# Minibinder against HslJ: working through the mutations at a strand flanked by arginines

The chemical problem here is a mixed surface. The target is HslJ, a heat shock protein from Marinobacter, and the site centres on a strand running through Leu92, Val93 and Thr94, with Leu96 just beyond it. That stretch offers greasy side chains and a backbone that a binder strand can pair with. Around it sit positive charges: Arg66, Arg79 and Arg90, plus Lys114 on a helix beside Leu110. A binder therefore has to satisfy grease, backbone and charge within a small area.

Target sequence: MTEGVIRRTVLLLLFAVVTGCATGQSVPDQPLLNTYWKLVSLEEPGVTVIEGHREPHLVLHQEGQRLAGSTGCNNLSGRYQLDDDQLRFRNLVTTLMACREVMQQEALFLKALKDTVSWTVDGDVLVFRDERAAKVAEFQAVYLY

The starting point was a 71-residue minibinder. Its first helix carried Tyr6, Glu7, Leu10, Asp11, Leu13 and Glu14 towards the target, a loop passed Asn91, and its first strand (Asp22 to Glu26) paired with the target strand.

Starting binder sequence: MDEELYEKALDYLEERMDEDSDARMEEGKNGALLIMYTEDGEEKYEVLYREGDDFKVKDFDSEEDMFDFVR

The predicted pose of the binder on its target:
Amino acid sequence: MTEGVIRRTVLLLLFAVVTGCATGQSVPDQPLLNTYWKLVSLEEPGVTVIEGHREPHLVLHQEGQRLAGSTGCNNLSGRYQLDDDQLRFRNLVTTLMACREVMQQEALFLKALKDTVSWTVDGDVLVFRDERAAKVAEFQAVYLY
Amino acid sequence: MDEELYEKALDYLEERMDEDSDARMEEGKNGALLIMYTEDGEEKYEVLYREGDDFKVKDFDSEEDMFDFVR
């Protein structure tokens, strides 16, 4: 009696039918707007988060076309212009806290925003690129609801 | 930080700062906001603050003149 073999065969057939529903490990492309984007790299991989401060991040709010976030040290605000895959930031506003541990990282983040001319999203990964198509910043979506 | 005052400061800056410029902001005593920006190529040093239910702006000639406000 080969009930184990029958179960395996039926499970394979059922998985063939259900596989379209159950094997999705890919993350659908997240919307650029109204998503919390955590900074994960600039020129180099890795981002330092200092104790007692928010992680570097941004949200591109659809309403008002406003950027909001944190450099990891300072509040970050501004405006953006978006046309298809073209993205430019204007009028960045930051607070003036001095965080010695991440001063270089903050400067690079702000420079990356100023240099940004295009964007791509692949799943939960957002990449900003400069006019030479070089990556200047990479983000990961957090709190996808 | 006073969130309504912060949003007012952002609106104020959007109307006045040069298109290709950035601004900096510092919280002063009693929740006032010091703003440093460029308008028509000139550096501006201003404080945005509450007076009753109104929002007011005070202009300074230099960054040094603002030191007393934050100290």

The structures are models, and every change in binding below is a computed forecast, not a lab result. Each mutant is compared with the running best, which at first is the starting binder. Try guessing each one from its heading.

## M1I + L13D + E26A

Predicted binding strength for the M1I + L13D + E26A variant seemed far lower than for the running best, so none of the three was kept. Binder Met1, in the leading loop, had only light contact with target Asn75 and Thr95. Leu13 on the helix rested against Val93, and Glu26 on the first strand lay against Leu96. The mutant's pose was too uncertain to say what the new side chains touched. L13D put a charge where a greasy side chain had met Val93, which may have hurt, but the three mutations can't be separated.

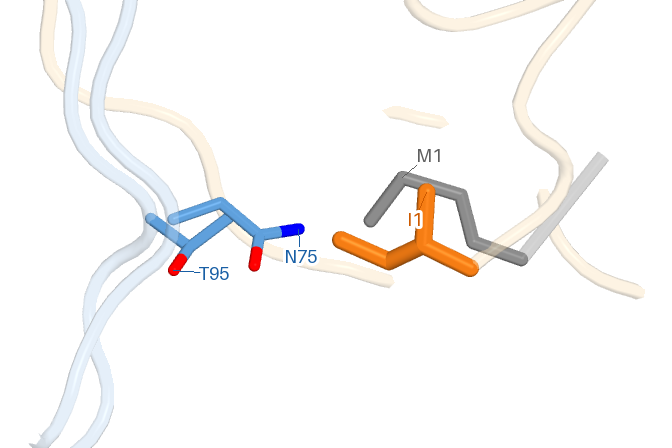
Close-up of M1I, with the old side chain in gray, the new one in orange and target residues Asn75 and Thr95 in blue. The close-ups each come from a single predicted structure, whose polar contacts are dashed; the text counts only contacts that most of the models share.

## E19T

In this model, E19T appeared to leave the binder worse at binding the target, and the mutation was dropped. Glu19 sits in the loop between helix and strand, where its backbone hydrogen-bonded to target Asn91. Thr19 held no lasting contact. The neighbouring backbone bonds from Asp18 and Ser21 to Asn91 went too, as did Glu14's salt bridge with Arg66, while Asp11 picked up one with Arg79. A likely factor is that Thr gives up a negative charge beside an arginine-rich surface.

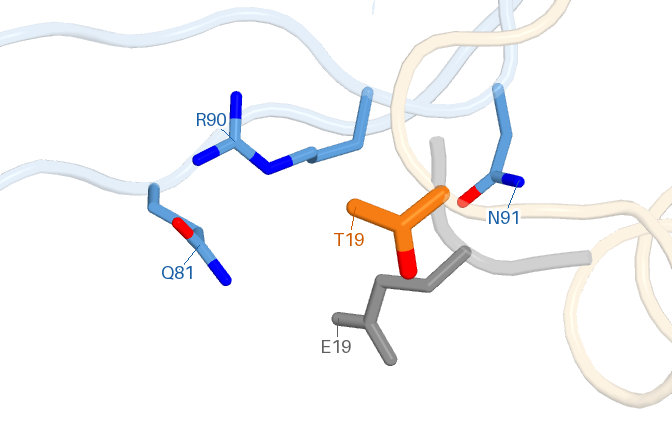
Close-up of E19T with target residues Gln81, Arg90 and Asn91.

## R24Q

Predicted consequence of R24Q: strengthened binding. This mutant became the running best. Residue 24 is on the binder's first strand, and both the old Arg and the new Gln lay against target Leu96. The one listed loss was Met25's packing on Val93, so the contacts themselves don't explain the gain. Charge might: Arg24 was a positive residue facing a target site already rich in Arg and Lys, and Gln is neutral.

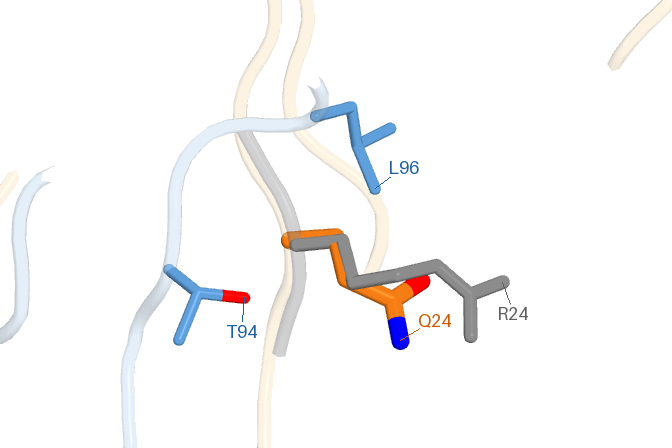
Close-up of R24Q with target residues Thr94 and Leu96.

## D22Y

Following D22Y, predicted binding to the target was greatly reduced, and Asp22 stayed. Asp22, at the start of the first strand, had hydrogen-bonded to the backbone of Leu92, packed on that residue and formed a salt bridge with Lys114. Tyr22 looked busy on paper: it packed on Leu92, Leu110 and Lys114 and hydrogen-bonded to the backbone of Leu110 and Lys111. Glu14 and Met36 also gained packing, on Asn91 and Leu96. Elsewhere, though, Leu10 lost Ser77, Glu14 lost its salt bridge with Arg66, and Asp18 lost its backbone bond to Asn91. Perhaps Tyr was simply too large here, its new contacts costing others.

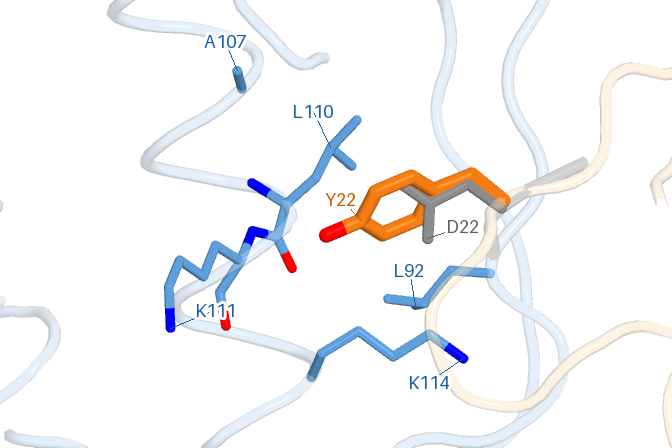
Close-up of D22Y, the old binder laid onto the new pose, with target residues Leu92, Ala107, Leu110, Lys111 and Lys114.

## M25I + E26V

It would seem that M25I + E26V left predicted affinity for the target higher, and both mutations were carried forward. These are neighbours on the first strand. Met25 had paired through its backbone with Thr94 and Leu96; Ile25 kept the Thr94 pairing and packed on Val93. Glu26 had only grazed Leu96, whereas Val26 packed against it. Swapping a charged side chain for a greasy one next to Leu96 is a plausible contributor, but the two mutations arrived together and can't be credited separately.

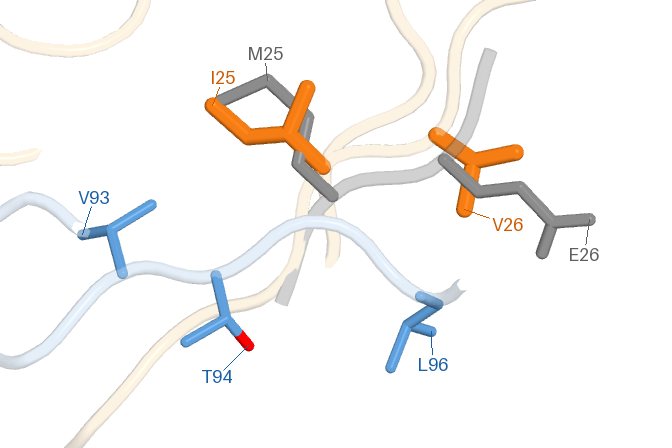
Close-up of M25I + E26V with target residues Val93, Thr94 and Leu96.

## Y6Q + D11W + I25M

Predicted binding strength for the Y6Q + D11W + I25M variant seemed far lower than for the running best, so all three were rejected. On the helix, Tyr6 had hydrogen-bonded to target Ser77, and Gln6 made only slight contact there. Asp11 had a salt bridge with Arg66, while Trp11 merely brushed Arg66 and Arg79. Glu14 lost its own salt bridge with Arg66. Met25 kept the same contacts as Ile25, to Val93 and Thr94. Losing the Tyr6 bond to Ser77 may be part of the story, but this combination doesn't isolate it.

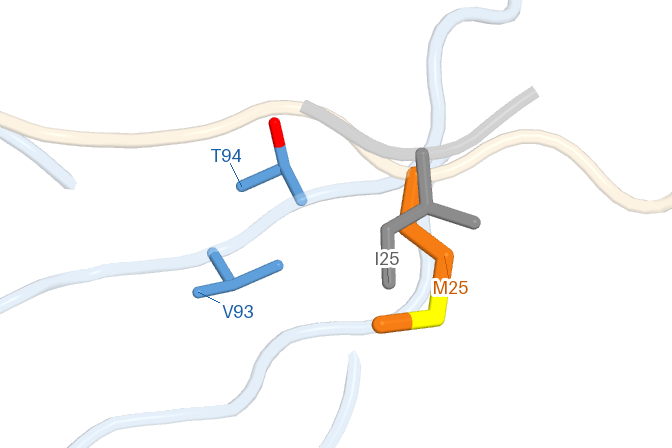
Close-up of I25M with target residues Val93 and Thr94.

## D11E + E42V

In this model, D11E + E42V appeared to leave the binder about as good at binding the target as before, and the running best stood. Asp11's salt bridge with Arg66 gave way to no steady contact from Glu11. Residue 42, on the third strand, touched nothing on the target either before or after. Glu keeps the negative charge of Asp, which may be why the lost contact cost so little.

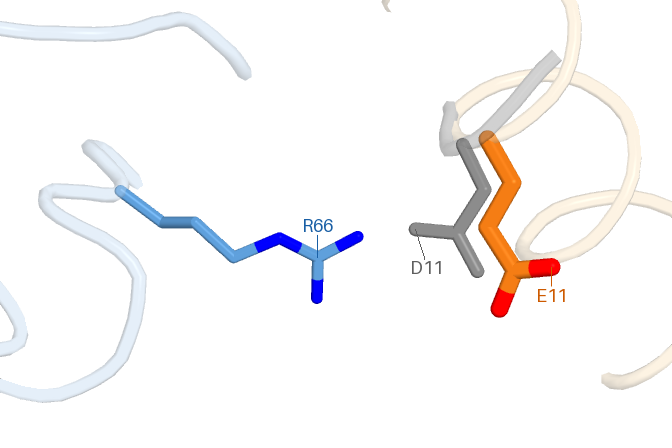
Close-up of D11E with target residue Arg66.

## D20A + A23F

Predicted consequence of D20A + A23F: much weakened binding. Neither mutation was kept. Asp20, in the loop, had a salt bridge with target Arg90, and Ala23, on the first strand, paired backbone to backbone with Leu92 and Thr94. The mutant's pose wasn't reliable enough to read new contacts from. Phe is far bulkier than Ala, which could be a problem where two strands lie side by side, though the loss of Asp20's charge is tangled up with it.

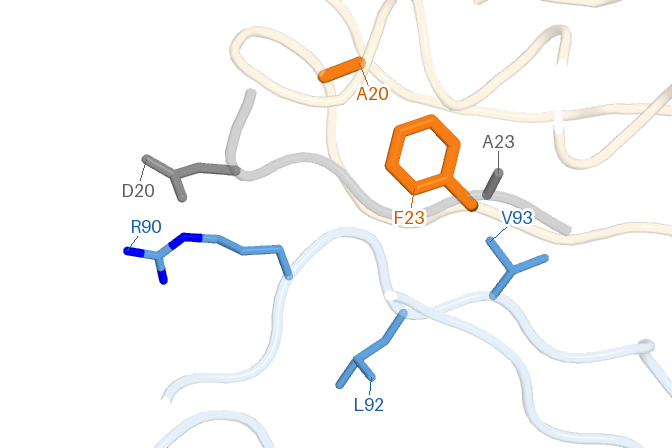
Close-up of A23F + D20A with target residues Arg90, Leu92 and Val93.

## M1V + Y6F + L13V

Following M1V + Y6F + L13V, predicted binding to the target was greatly reduced, and the running best was unchanged. Before the mutations, Met1 lightly touched Asn75 and Thr95, Tyr6 hydrogen-bonded to Ser77, and Leu13 packed on Val93. Again the model gave no trustworthy placement for the replacements. Phe lacks Tyr's hydroxyl and so can't replace that polar contact with Ser77, a possible reason, although any of the three might be responsible.

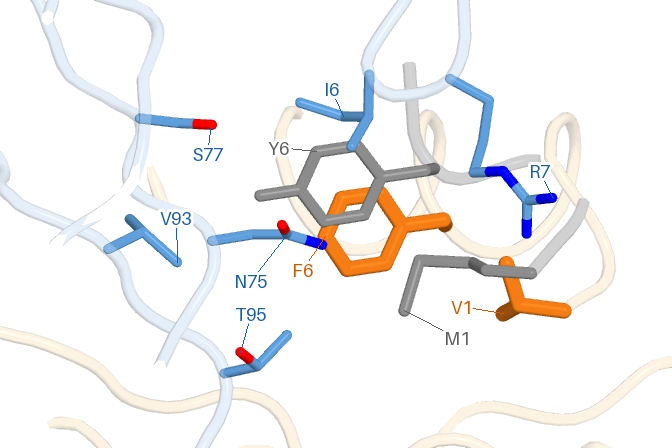
Close-up of Y6F + M1V with target residues Ile6, Arg7, Asn75, Ser77, Val93 and Thr95.

## Y6S + E14D

It would seem that Y6S + E14D left predicted affinity for the target far lower, and both were discarded. Ser6 had no steady contact in place of Tyr6's bond to Ser77. Glu14 had bridged both Arg66 and Arg79; Asp14 held on to Arg79 but not Arg66. Ala23 gained packing on Val93. Both new side chains are smaller than the old ones, so reduced reach is a reasonable guess, with no way to apportion the loss.

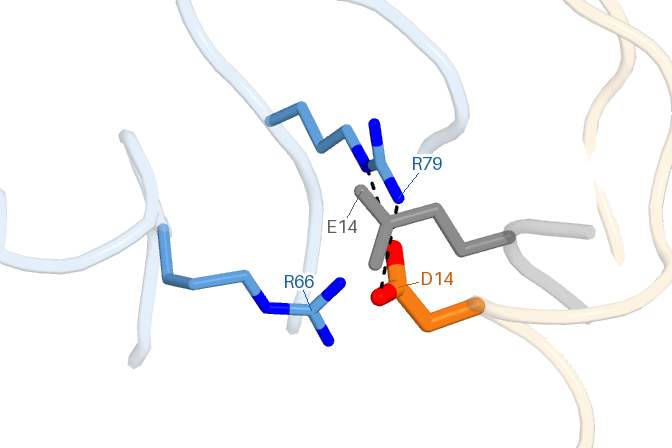
Close-up of E14D with target residues Arg66 and Arg79.

## E7Y + M17N + Q24P

Predicted binding strength for the E7Y + M17N + Q24P variant seemed far lower than for the running best, and Glu7, Met17 and Gln24 remained. Glu7 on the helix had a salt bridge with Arg66, Met17 in the loop packed on Asn91, and Gln24 on the strand packed on Leu96. Where the new residues ended up can't be said with confidence. E7Y removed a negative charge facing Arg66, which may have contributed, but the trio hides each member's share.

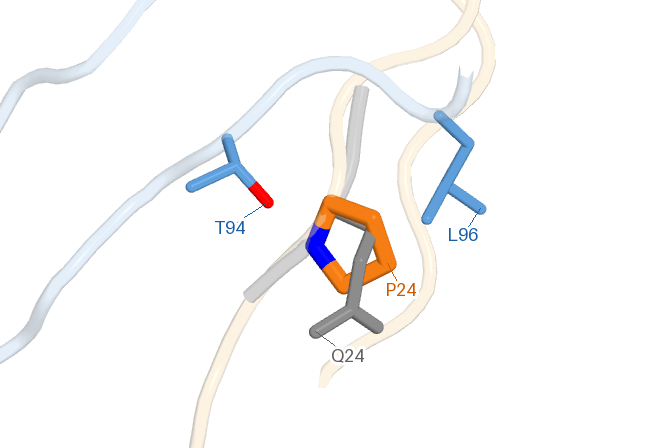
Close-up of Q24P, the variant laid onto the earlier design's pose, with target residues Thr94 and Leu96.

## D22N

In this model, D22N appeared to leave the binder worse at binding the target, so Asp22 stayed again. Asn22 only skimmed Leu92 and Leu110, where Asp22 had bonded to the Leu92 backbone, packed on Leu92 and bridged to Lys114. In the loop, Glu19 gained a backbone-to-backbone bond with Asn91 as Asp18 and Ser21 lost theirs. Asn is polar but uncharged, so it probably gave up the attraction to Lys114 without offering grease to the leucines.

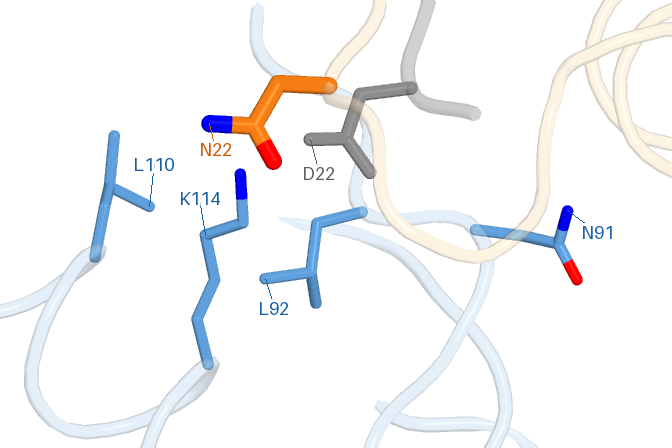
Close-up of D22N with target residues Asn91, Leu92, Leu110 and Lys114.

## D22I + Q24H + V70P

Predicted consequence of D22I + Q24H + V70P: strengthened binding. All three were carried into a new running best. Ile22 gave up Asp22's polar contacts but packed on Leu92, Leu110 and Lys114. His24 kept the packing on Leu96 and added a hydrogen bond to Thr94. Residue 70, in the tail, had no steady contact before or after. The loop again exchanged the Asp18 and Ser21 bonds to Asn91 for one from Glu19. A greasy side chain between two leucines could well repay the lost salt bridge, but His24 may share the credit.

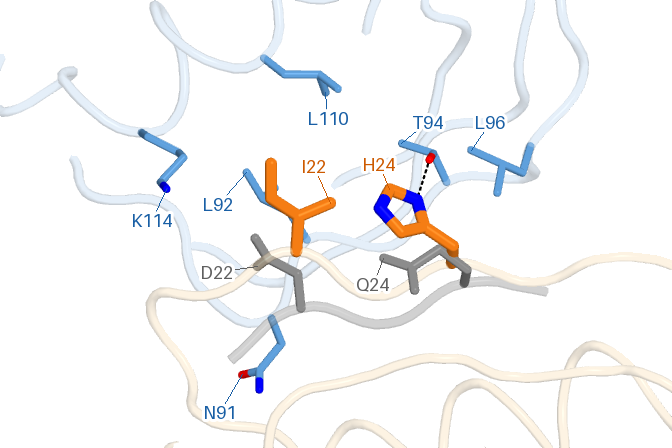
Close-up of D22I + Q24H with target residues Asn91, Leu92, Thr94, Leu96, Leu110 and Lys114.

## V26W

Following V26W, predicted binding to the target was reduced, and Val26 stayed. Both side chains packed on target Leu96, so the listed contacts don't account for the drop. Trp is much larger than Val, and its bulk may have been hard to accommodate.

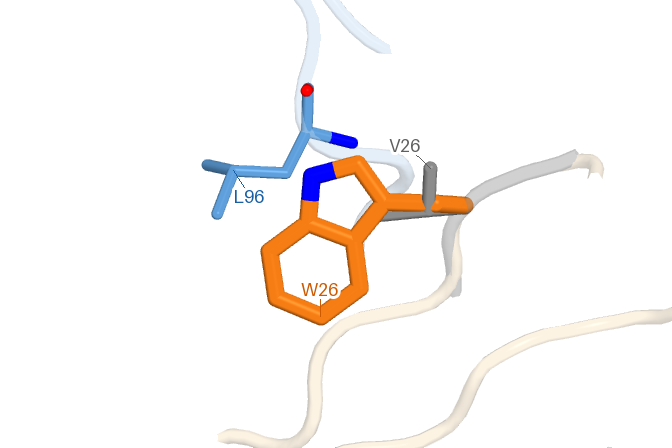
Close-up of V26W with target residue Leu96.

## Y49W

It would seem that Y49W left predicted affinity for the target roughly where it was, and the mutation wasn't adopted. Residue 49 is on the third strand and had no steady target contact as either Tyr or Trp. Trading one aromatic for another away from the interface would be expected to matter little.

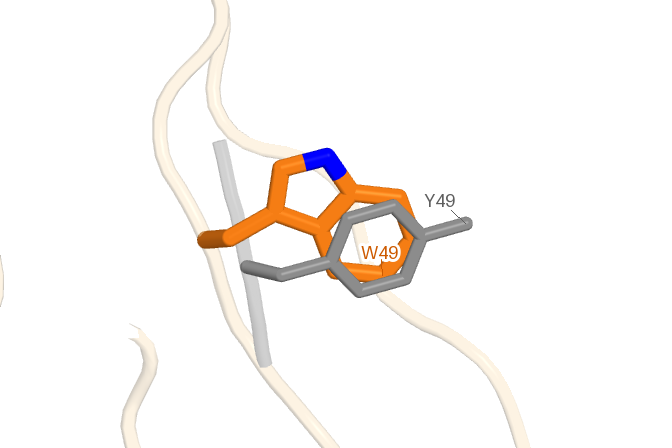
Close-up of Y49W, with no target residue near enough to be drawn.

## D11E

Predicted binding strength for the D11E variant, now tested alone, seemed about level with the running best, and Asp11 was retained. As before, Asp11's salt bridge with Arg66 had no steady counterpart from Glu11. The shared negative charge remains the simplest explanation for the small effect.

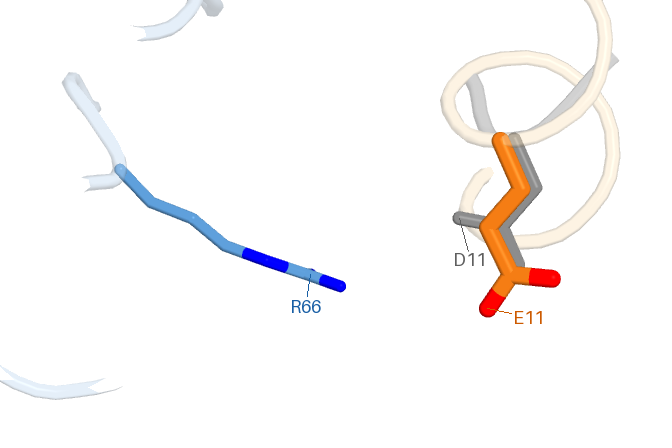
Close-up of D11E, made as a single mutation, with target residue Arg66.

## Y37F + D54T + R71Q

In this model, Y37F + D54T + R71Q appeared to leave the binder about as good at binding the target as before, and none was adopted. Residue 37 is on the second strand, 54 on the fourth and 71 at the very end of the chain. None had a steady target contact before or after, which fits the flat result.

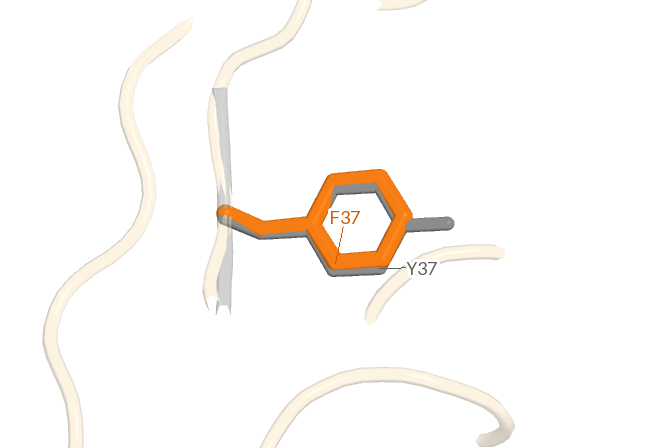
Close-up of Y37F, with no target residue near enough to be drawn.

## The overall best

The best design was the D22I + Q24H + V70P mutant, which also carried M25I and E26V from earlier. It was predicted to bind far better than the starting binder.

Final binder sequence: MDEELYEKALDYLEERMDEDSIAHIVEGKNGALLIMYTEDGEEKYEVLYREGDDFKVKDFDSEEDMFDFPR

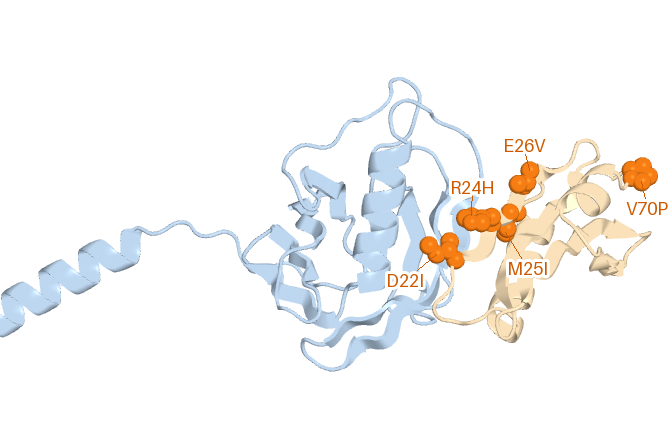
The whole final complex, target in pale blue and binder in pale orange, with side chains that differ from the start shown as orange spheres.

## What this target wants from a binder

The predictions favor a first strand that pairs with the target's Leu92 to Leu96 stretch and shows it compact, greasy side chains. At position 22, Ile came out ahead in combination, while Tyr and Asn each looked worse alone. At 26, Val arrived in a favorable pair and Trp looked worse. Ile25 is a reasonable choice, though never isolated. Position 24 seems better without a positive charge: Gln helped alone, and His came with a further gain. Keeping Ala23 small is prudent, but the evidence is a single double mutant.

Around that strand, the predictions favor acids facing the arginines. Glu19 has the clearest support, since replacing it alone with Thr was unfavorable. Position 11 tolerated either acid. Glu7, Glu14 and Asp20 are worth keeping near Arg66, Arg79 and Arg90, though their replacements were tested only in company. The same caution covers Leu13, which packs on Val93, and Tyr6, whose every replacement came in a much weaker combination.

The things to avoid are added positive charge near the arginines, oversized side chains on the pairing strand, and polar replacements that give up a charge without gaining grease. Changes at positions 37, 42, 49, 54 and 71, away from the contacts, made little predicted difference.